# Side-chain replacements in a nanobody designed against PilH

The target, the twitching motility response regulator PilH from Chitinophaga: MGRILVIDDNQDILDAISFVLKRRKFEVVSLNDPSLLSDYISEHKPDVLLMDIAMGLYDGRDLCREIKNTPEKCNMGVILFTAQYYNTESIAGSAADAVIEKPFKIQQLYDTVERLMPVDNNQ

The starting binder, a nanobody (VHH): EVQLVESGGGLVQPGGSLTLSCAASGFAVREYIMAWYRQAPGKKRELVAFIWPDGLIFYMDSVKGRFTISRDNAKNSVYLQMNSLRAEDTAVYYCAATDFSTNTSSWGQGTLVTVSS

Predicted structure:
């Protein structure tokens, strides 16, 4: 199973998402502090990043754009969570690989994560 | 106004049973992640069980098989059936609702469960 990094500034949401992903047998790393994101990506080398758009002073769309412009990181799958309806152009500018609108069905989360996992993890 | 009111706590002997109730108002429980947490004296609050809007249920390992979470959408309530209680289950139990759309959580005031002989 692949490794997922989940980042959200609300600890309750972070706990709930991490719990359901671990139930699906993914390896999960949780991060509450967006300022540590670059360090966590470098240390844990996740296959997929799940990131909220609204994280206080940080915007997941901007962070995703930075990741996709970084050669060492651009192949990581990035999923953005949104609690609000953002227009398609705003989200496309982030270069995210997928977007999940909150609230969501757990099966949608699983399907999206599994679709973005590297092909080698399907053996 | 979002409110959560827990009830059903009390003193029980080891091996006994209790049912905790959480009555919600101001929102529909079927639309939120509904959870029970507990906090024992001198310890961090910990997740006990939750039920996701689509009905999926999860338990911490130490309560699996002894506790059952359930949801009654018509009564807008969530329950925790606690069987085979142990001294280490002694804690204040909290009902919580997490709203993904506003990225917020709401908490009840808690109900005390004491397991003692």
């Amino acid at each position: 199973m692949g490794r997922i990094l989940v980042i959200d500034d609300n600890q309750d949401i972070l706990d709930a998402i991490s719990f359901v992903l671990k139930r699906r047998k993914f390896e999960v790393v949780s991060l509450n502090d967006p300022s540590l994101l670059s360090d966590y990506i470098s240390e844990h080398k996740p296959d997929v990043l799940l990131m909220d758009i609204a994280m206080g002073l940080y915007d997941g769309r901007d962070l995703c754009r930075e990741i996709k412009n970084t050669p060492e990181k651009c192949n990581m799958g990035v999923i953005l969570f949104t609690a609000q309806y953002y227009n398609t152009e705003s989200i496309a500018g982030s270069a995210a690989d997928a977007v999940i609108e909150k609230p969501f069905k757990i099966q949608q989360l699983y399907d999206t994560v599994e679709r973005l996992m590297p092909v080698d993890n399907n053996q | 106004e979002v409110q959560l009111v827990e009830s059903g706590g009390g003193l029980v002997q080891p091996g006994g049973s209790l049912t905790l109730s959480c009555a919600a108002s101001g929102f529909a429980v079927r639309e939120y992640i509904m959870a029970w947490y507990r906090q024992a004296p001198g310890k961090k609050r910990e997740l006990v069980a939750f039920i996701w809007p689509d009905g999926l249920i999860f338990y911490m390992d130490s309560v699996k098989g002894r506790f059952t979470i359930s949801r009654d959408n018509a009564k807008n309530s969530v329950y925790l059936q606690m069987n085979s209680l142990r001294a280490e289950d002694t804690a204040v139990y909290y009902c919580a609702a997490t709203d993904f759309s506003t990225n917020t959580s709401s908490w009840g005031q808690g109900t005390l469960v004491t397991v003692s002989s």

The site combined a largely nonpolar patch (target Ile13, Ala16, Ile17, Phe19, Val20, Phe104 and Ile106) with an acidic cluster (target Asp8, Asp9 and Asp52). Target Arg23, Lys102 and Lys105 supplied positive charge. The nanobody approached mainly through its CDR2 and CDR3 loops. Numbering is sequential along each chain and follows no antibody scheme.

All structures and effects came from comparing computed models, and none was measured. Each design was built on and compared with the best so far, called the baseline.

## 1. W52F+F58L+N103F

W52F+F58L+N103F was predicted to be neutral, and the starting sequence remained the baseline. The smaller binder Phe52 lost target Ala16 and Phe104, while binder Leu58 lost target Val20 and Ile106. Binder Phe103 exchanged side-chain hydrogen bonds for packing that reached target Phe81 and Phe104. Gains and losses may have cancelled.

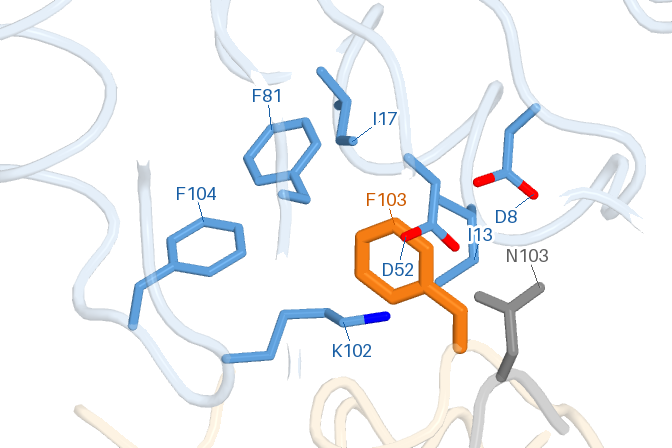
N103F near target Asp8, Phe81 and Phe104, with the old side chain gray, the new one orange and target residues blue. Only one of the repeated predictions is pictured each time, with dashes for its possible hydrogen bonds; the text follows the consensus of the predictions, so the two can differ.

## 2. F100I+N103K

F100I+N103K came out ahead in the prediction and became the baseline. Where binder Asn103 had hydrogen-bonded to target Asp8, Asp9 and Lys102, the lysine formed salt bridges with target Asp8, Asp9 and Asp52. Binder Ile100 kept the phenylalanine's contacts with target Ile13, Ile17 and Phe104, adding a backbone hydrogen bond to target Lys102. Placing a positive charge among carboxylates probably helped, although neither replacement was tested alone.

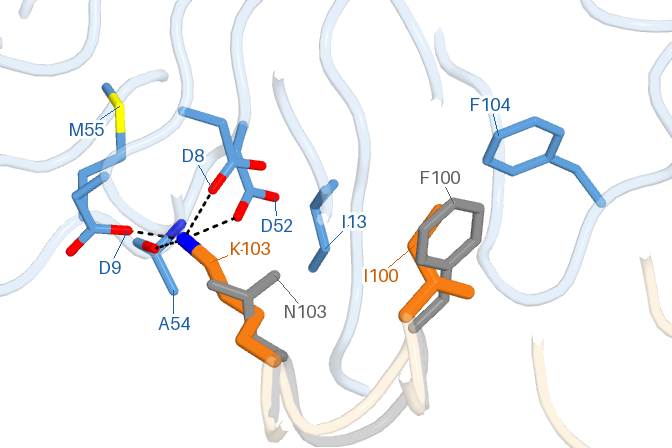
N103K and F100I among target Asp8, Asp9, Ile13, Asp52 and Phe104.

## 3. W52A

With W52A, predicted binding was far weaker. Binder Trp52 had rested against target Ala16, Val20, Phe104 and Ile106, and the variant could not be placed reliably. A methyl group presumably covered too little of this nonpolar surface to substitute for an indole ring.

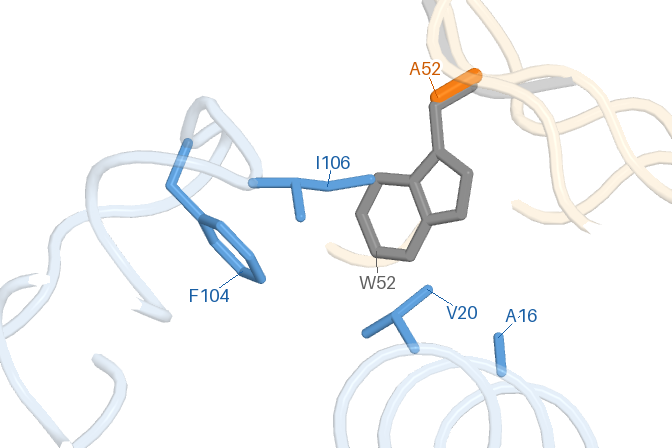
W52A laid onto the earlier pose, beside target Ala16, Val20, Phe104 and Ile106.

## 4. W52M+D54W

W52M+D54W was predicted to be highly deleterious. Flexible methionine replaced the broad ring of binder Trp52, and a bulky tryptophan replaced binder Asp54, which had hydrogen-bonded to the backbone of target Ile106. No dependable complex emerged, and either change could have been responsible.

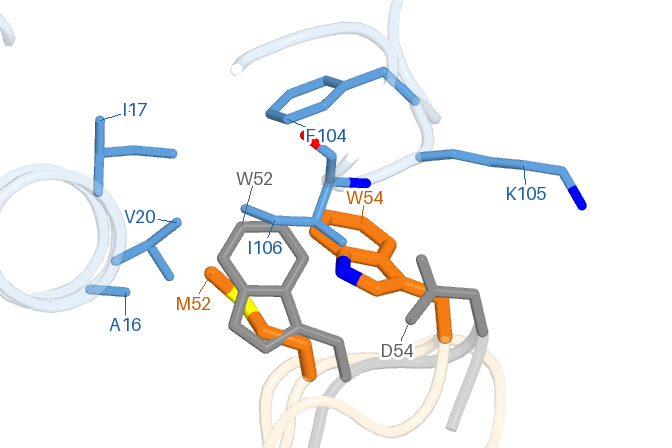
W52M+D54W beside target Val20, Phe104, Lys105 and Ile106.

## 5. F50H+S105R

F50H+S105R fell far behind in the prediction. Binder Phe50 had lain against target Phe19 and Val20, and binder Ser105 had hydrogen-bonded to target Asp12. Histidine may have been too polar, or arginine too long despite its complementary charge. The variant's position was too uncertain to decide.

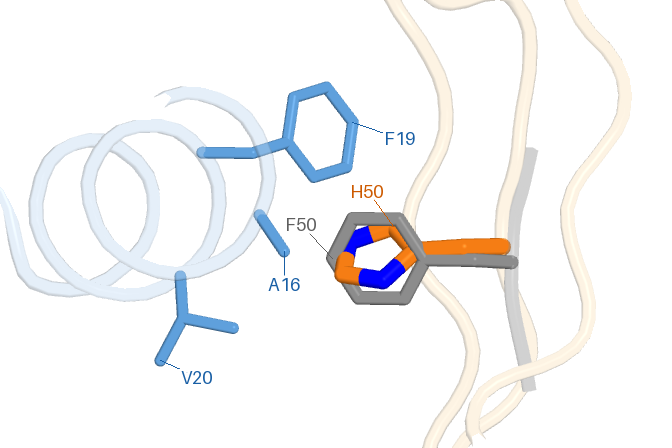
F50H facing target Ala16, Phe19 and Val20.

## 6. F50R+S101T+T104S

The F50R+S101T+T104S design was expected to be a much weaker binder, and it lacked a credible bound structure. The conservative changes at binder positions 101 and 104 affected residues that had only grazed the target. The likelier cause was binder Arg50, which introduced charge where an aromatic ring had met nonpolar side chains.

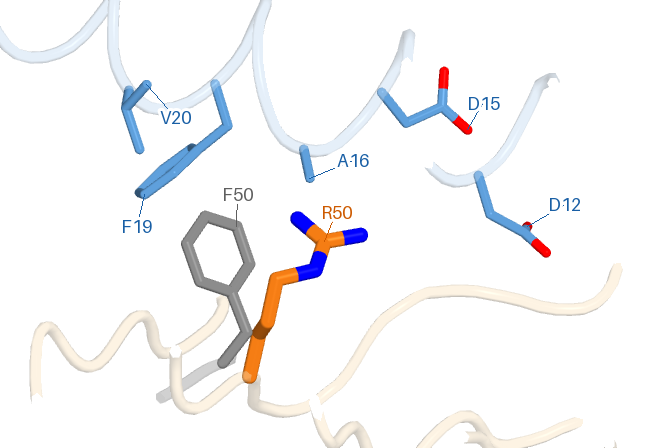
F50R near target Asp15, Ala16, Phe19 and Val20.

## 7. F58L+I100Y

Predicted binding was weaker for F58L+I100Y. Binder Leu58 kept target Phe19, Val20 and Arg23 but no longer reached target Ile106. Binder Tyr100 retained the isoleucine's contacts and added packing against target Lys102. Leucine's shorter reach or tyrosine's hydroxyl in nonpolar surroundings may have been costly, though F58L had also appeared in the neutral design 1.

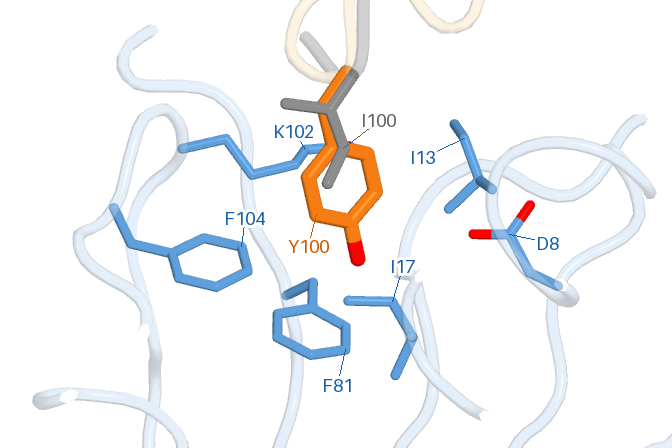
I100Y among target Ile13, Ile17, Lys102 and Phe104.

## 8. F50W+S101M+T104L

F50W+S101M+T104L was predicted to be severely damaging, leaving no trustworthy interface to inspect. Tryptophan preserved aromatic character at binder position 50 but may have crowded target Phe19 and Val20. The larger side chains at peripheral binder positions 101 and 104 could also have disturbed CDR3.

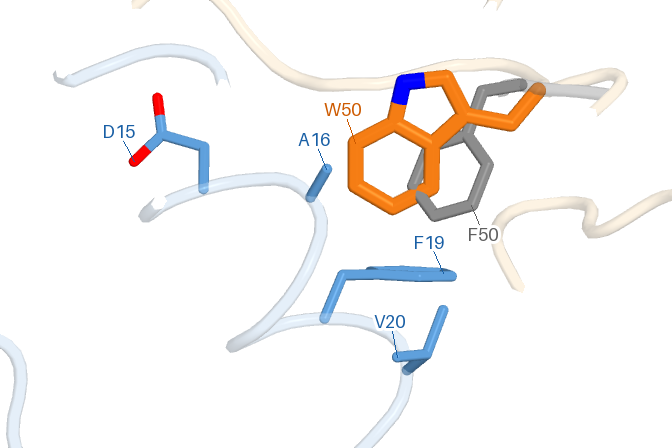
F50W beside target Asp15, Ala16, Phe19 and Val20.

## 9. D54W+K103L

D54W+K103L came out far behind design 2, still the baseline, and its predicted placement was unreliable. Leucine could not reproduce the salt bridges from binder Lys103 to the acidic cluster, and tryptophan lacked the carboxylate of binder Asp54. Losing either polar anchor could explain the result.

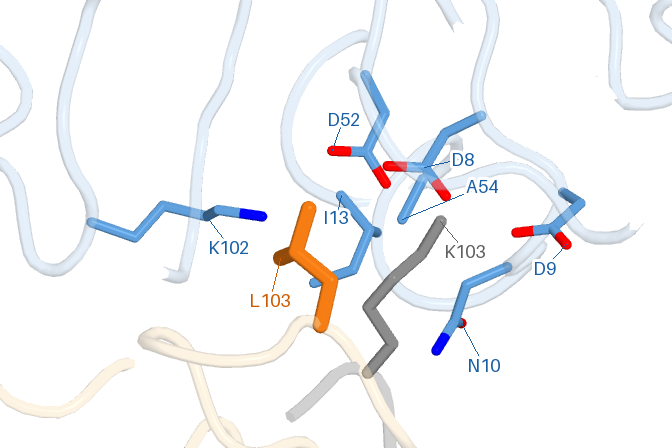
K103L near target Asp8, Asp9, Asn10 and Asp52.

## 10. P53I

The single replacement P53I was predicted to be strongly beneficial and was carried forward. Binder Pro53 had made no consistent target contact, whereas isoleucine leaned against target Pro103. Neighboring binder Trp52 lost target Val20 but gained a hydrogen bond to the backbone of target Phe104, and binder Ile100 also reached target Pro103. Besides adding nonpolar contact, the change removed proline's backbone constraint, perhaps letting CDR2 settle against the target loop.

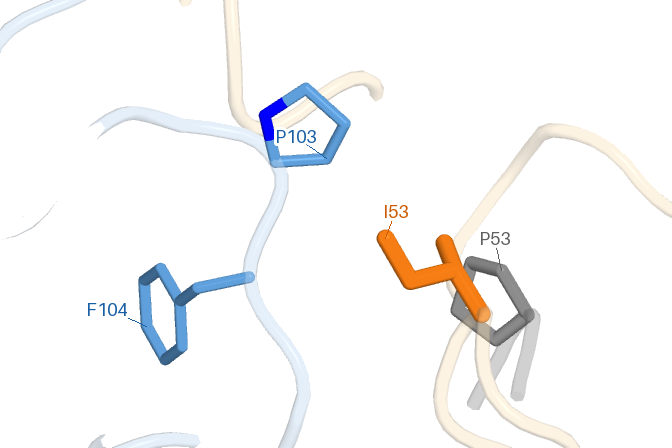
P53I next to target Pro103 and Phe104.

## 11. W52V+S101E

For W52V+S101E, predicted binding was much weaker than for the new baseline, with no well-defined complex. Valine had neither the area nor the side-chain hydrogen-bond donor that binder Trp52 had offered target Phe104 and Ile106. This agreed with design 3, although the new charge at binder position 101 may have contributed.

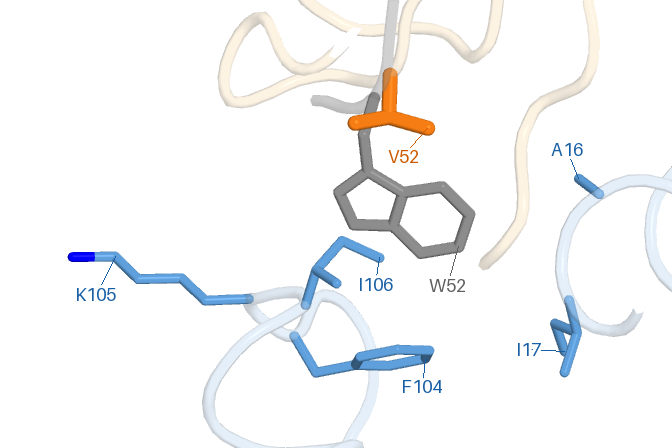
W52V near target Ala16, Phe104 and Ile106.

## 12. I33L+L56S+S101R

I33L+L56S+S101R was predicted to be advantageous, and all three replacements entered the baseline. Binder Leu33 reached target Ala16, where isoleucine had made no steady contact. Binder Arg101 lay along target Lys102 and Pro103, which serine had merely brushed, while binder Ser56 largely withdrew from target Ile106. Elsewhere, binder Tyr37 gained contacts with target Asp12 and Asp15, and binder Trp52 with target Ala16. The added packing plausibly outweighed the losses, but no replacement could be credited individually.

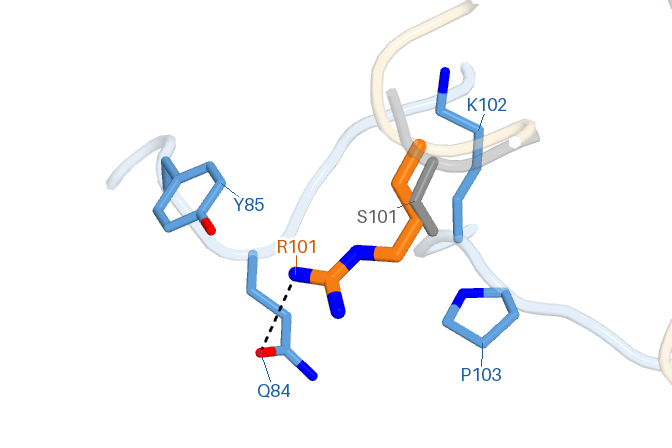
S101R beside target Gln84, Tyr85, Lys102 and Pro103.

## 13. D54K+K103L

D54K+K103L was expected to give a far weaker binder. The nanobody shifted, and binder Lys54 lost the aspartate's contacts with target Lys105 and the Ile106 backbone, possibly through charge repulsion. Binder Leu103 gave up the salt bridges and nestled against target Ile13, Ile17, Phe81, Lys102 and Phe104. This packing apparently could not offset the lost polar interactions.

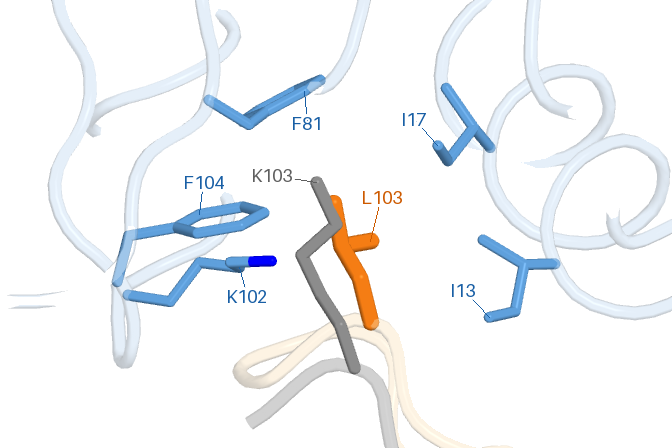
K103L with the old binder laid onto the new pose, near target Ile13, Phe81 and Phe104.

## 14. L33K+D54S+R101N

The prediction put L33K+D54S+R101N far behind, without a convincing bound arrangement. Binder Lys33 brought charge to a position facing target Ala16, binder Ser54 lacked the carboxylate that had sat beside target Lys105, and binder Asn101 was shorter than arginine. Their effects could not be separated.

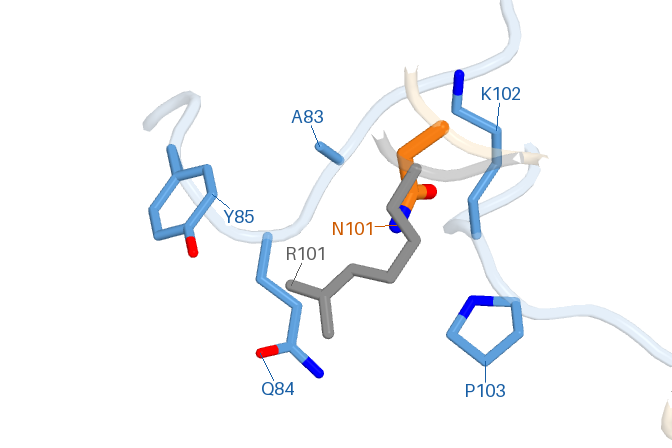
R101N laid onto the earlier pose, near target Tyr85, Lys102 and Pro103.

## 15. F50G+I100D+R101E

F50G+I100D+R101E was predicted to be very damaging, and its interface remained unresolved. Glycine removed the ring that had covered target Ala16, Phe19 and Val20. Binder Asp100 put a carboxylate where isoleucine had touched target Ile13 and Pro103. Any attraction between the new acids and target Lys102 was apparently insufficient.

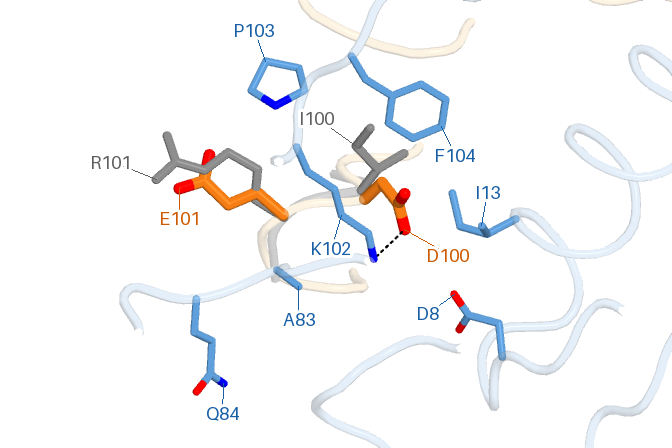
I100D and R101E near target Asp8, Ile13, Lys102 and Pro103.

## 16. L33I+Y59K+R101H

L33I+Y59K+R101H came out behind in the prediction and was not retained. Binder Ile33 lost target Ala16, binder Lys59 lacked the tyrosine's backbone hydrogen bond to target Arg23, and binder His101 only skimmed the target. The contacts gained by binder Tyr37 and Trp52 in design 12 also disappeared, suggesting that binder Leu33 or Arg101 had supported them.

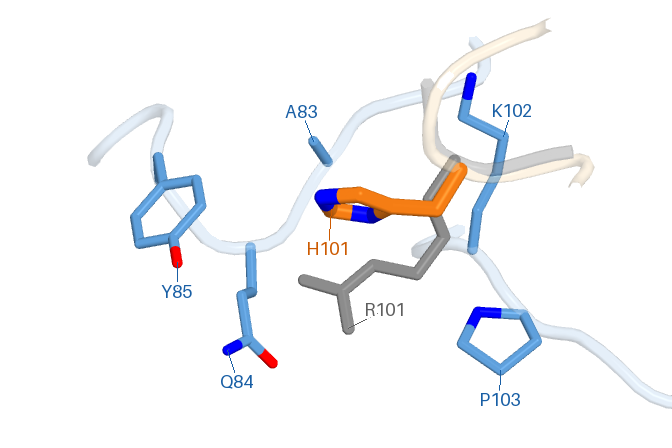
R101H beside target Ala83, Gln84, Tyr85 and Lys102.

## What the predictions favored

Design 12 was the best overall, carrying I33L+P53I+L56S+F100I+S101R+N103K. Its interface was modelled with confidence, and its predicted binding was far stronger than that of the starting nanobody.

Its sequence: EVQLVESGGGLVQPGGSLTLSCAASGFAVREYLMAWYRQAPGKKRELVAFIWIDGSIFYMDSVKGRFTISRDNAKNSVYLQMNSLRAEDTAVYYCAATDIRTKTSSWGQGTLVTVSS

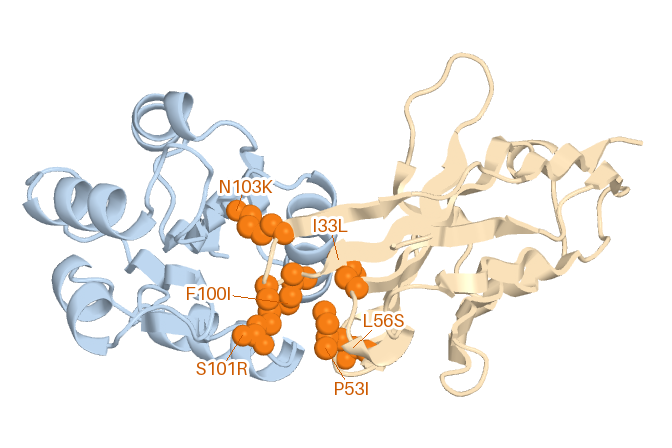
The whole final complex, with the target pale blue, the binder pale orange and side chains differing from the start as orange spheres.

The predictions favored an aromatic core of binder Phe50, Trp52 and Phe58 over the target's nonpolar patch, flanked by aliphatic side chains at binder positions 33, 53 and 100. Only Trp52 and Ile53 were supported by single replacements, so the other preferences were inferred from combinations.

Around this core, they favored binder Lys103 in the acidic cluster, binder Asp54 at the backbone of target Ile106, and the long binder Arg101 along target Lys102 and Pro103. Binder Tyr37, Thr98, Ser105 and Trp107 supplied hydrogen bonds to target Asp12, and binder Asp61 paired with target Arg23.

On this computed evidence, the changes to avoid in the binder were shrinking Trp52, replacing Phe50 even with another aromatic residue, introducing charge opposite the nonpolar patch, and giving up the carboxylate at position 54 or the positive charge at position 103.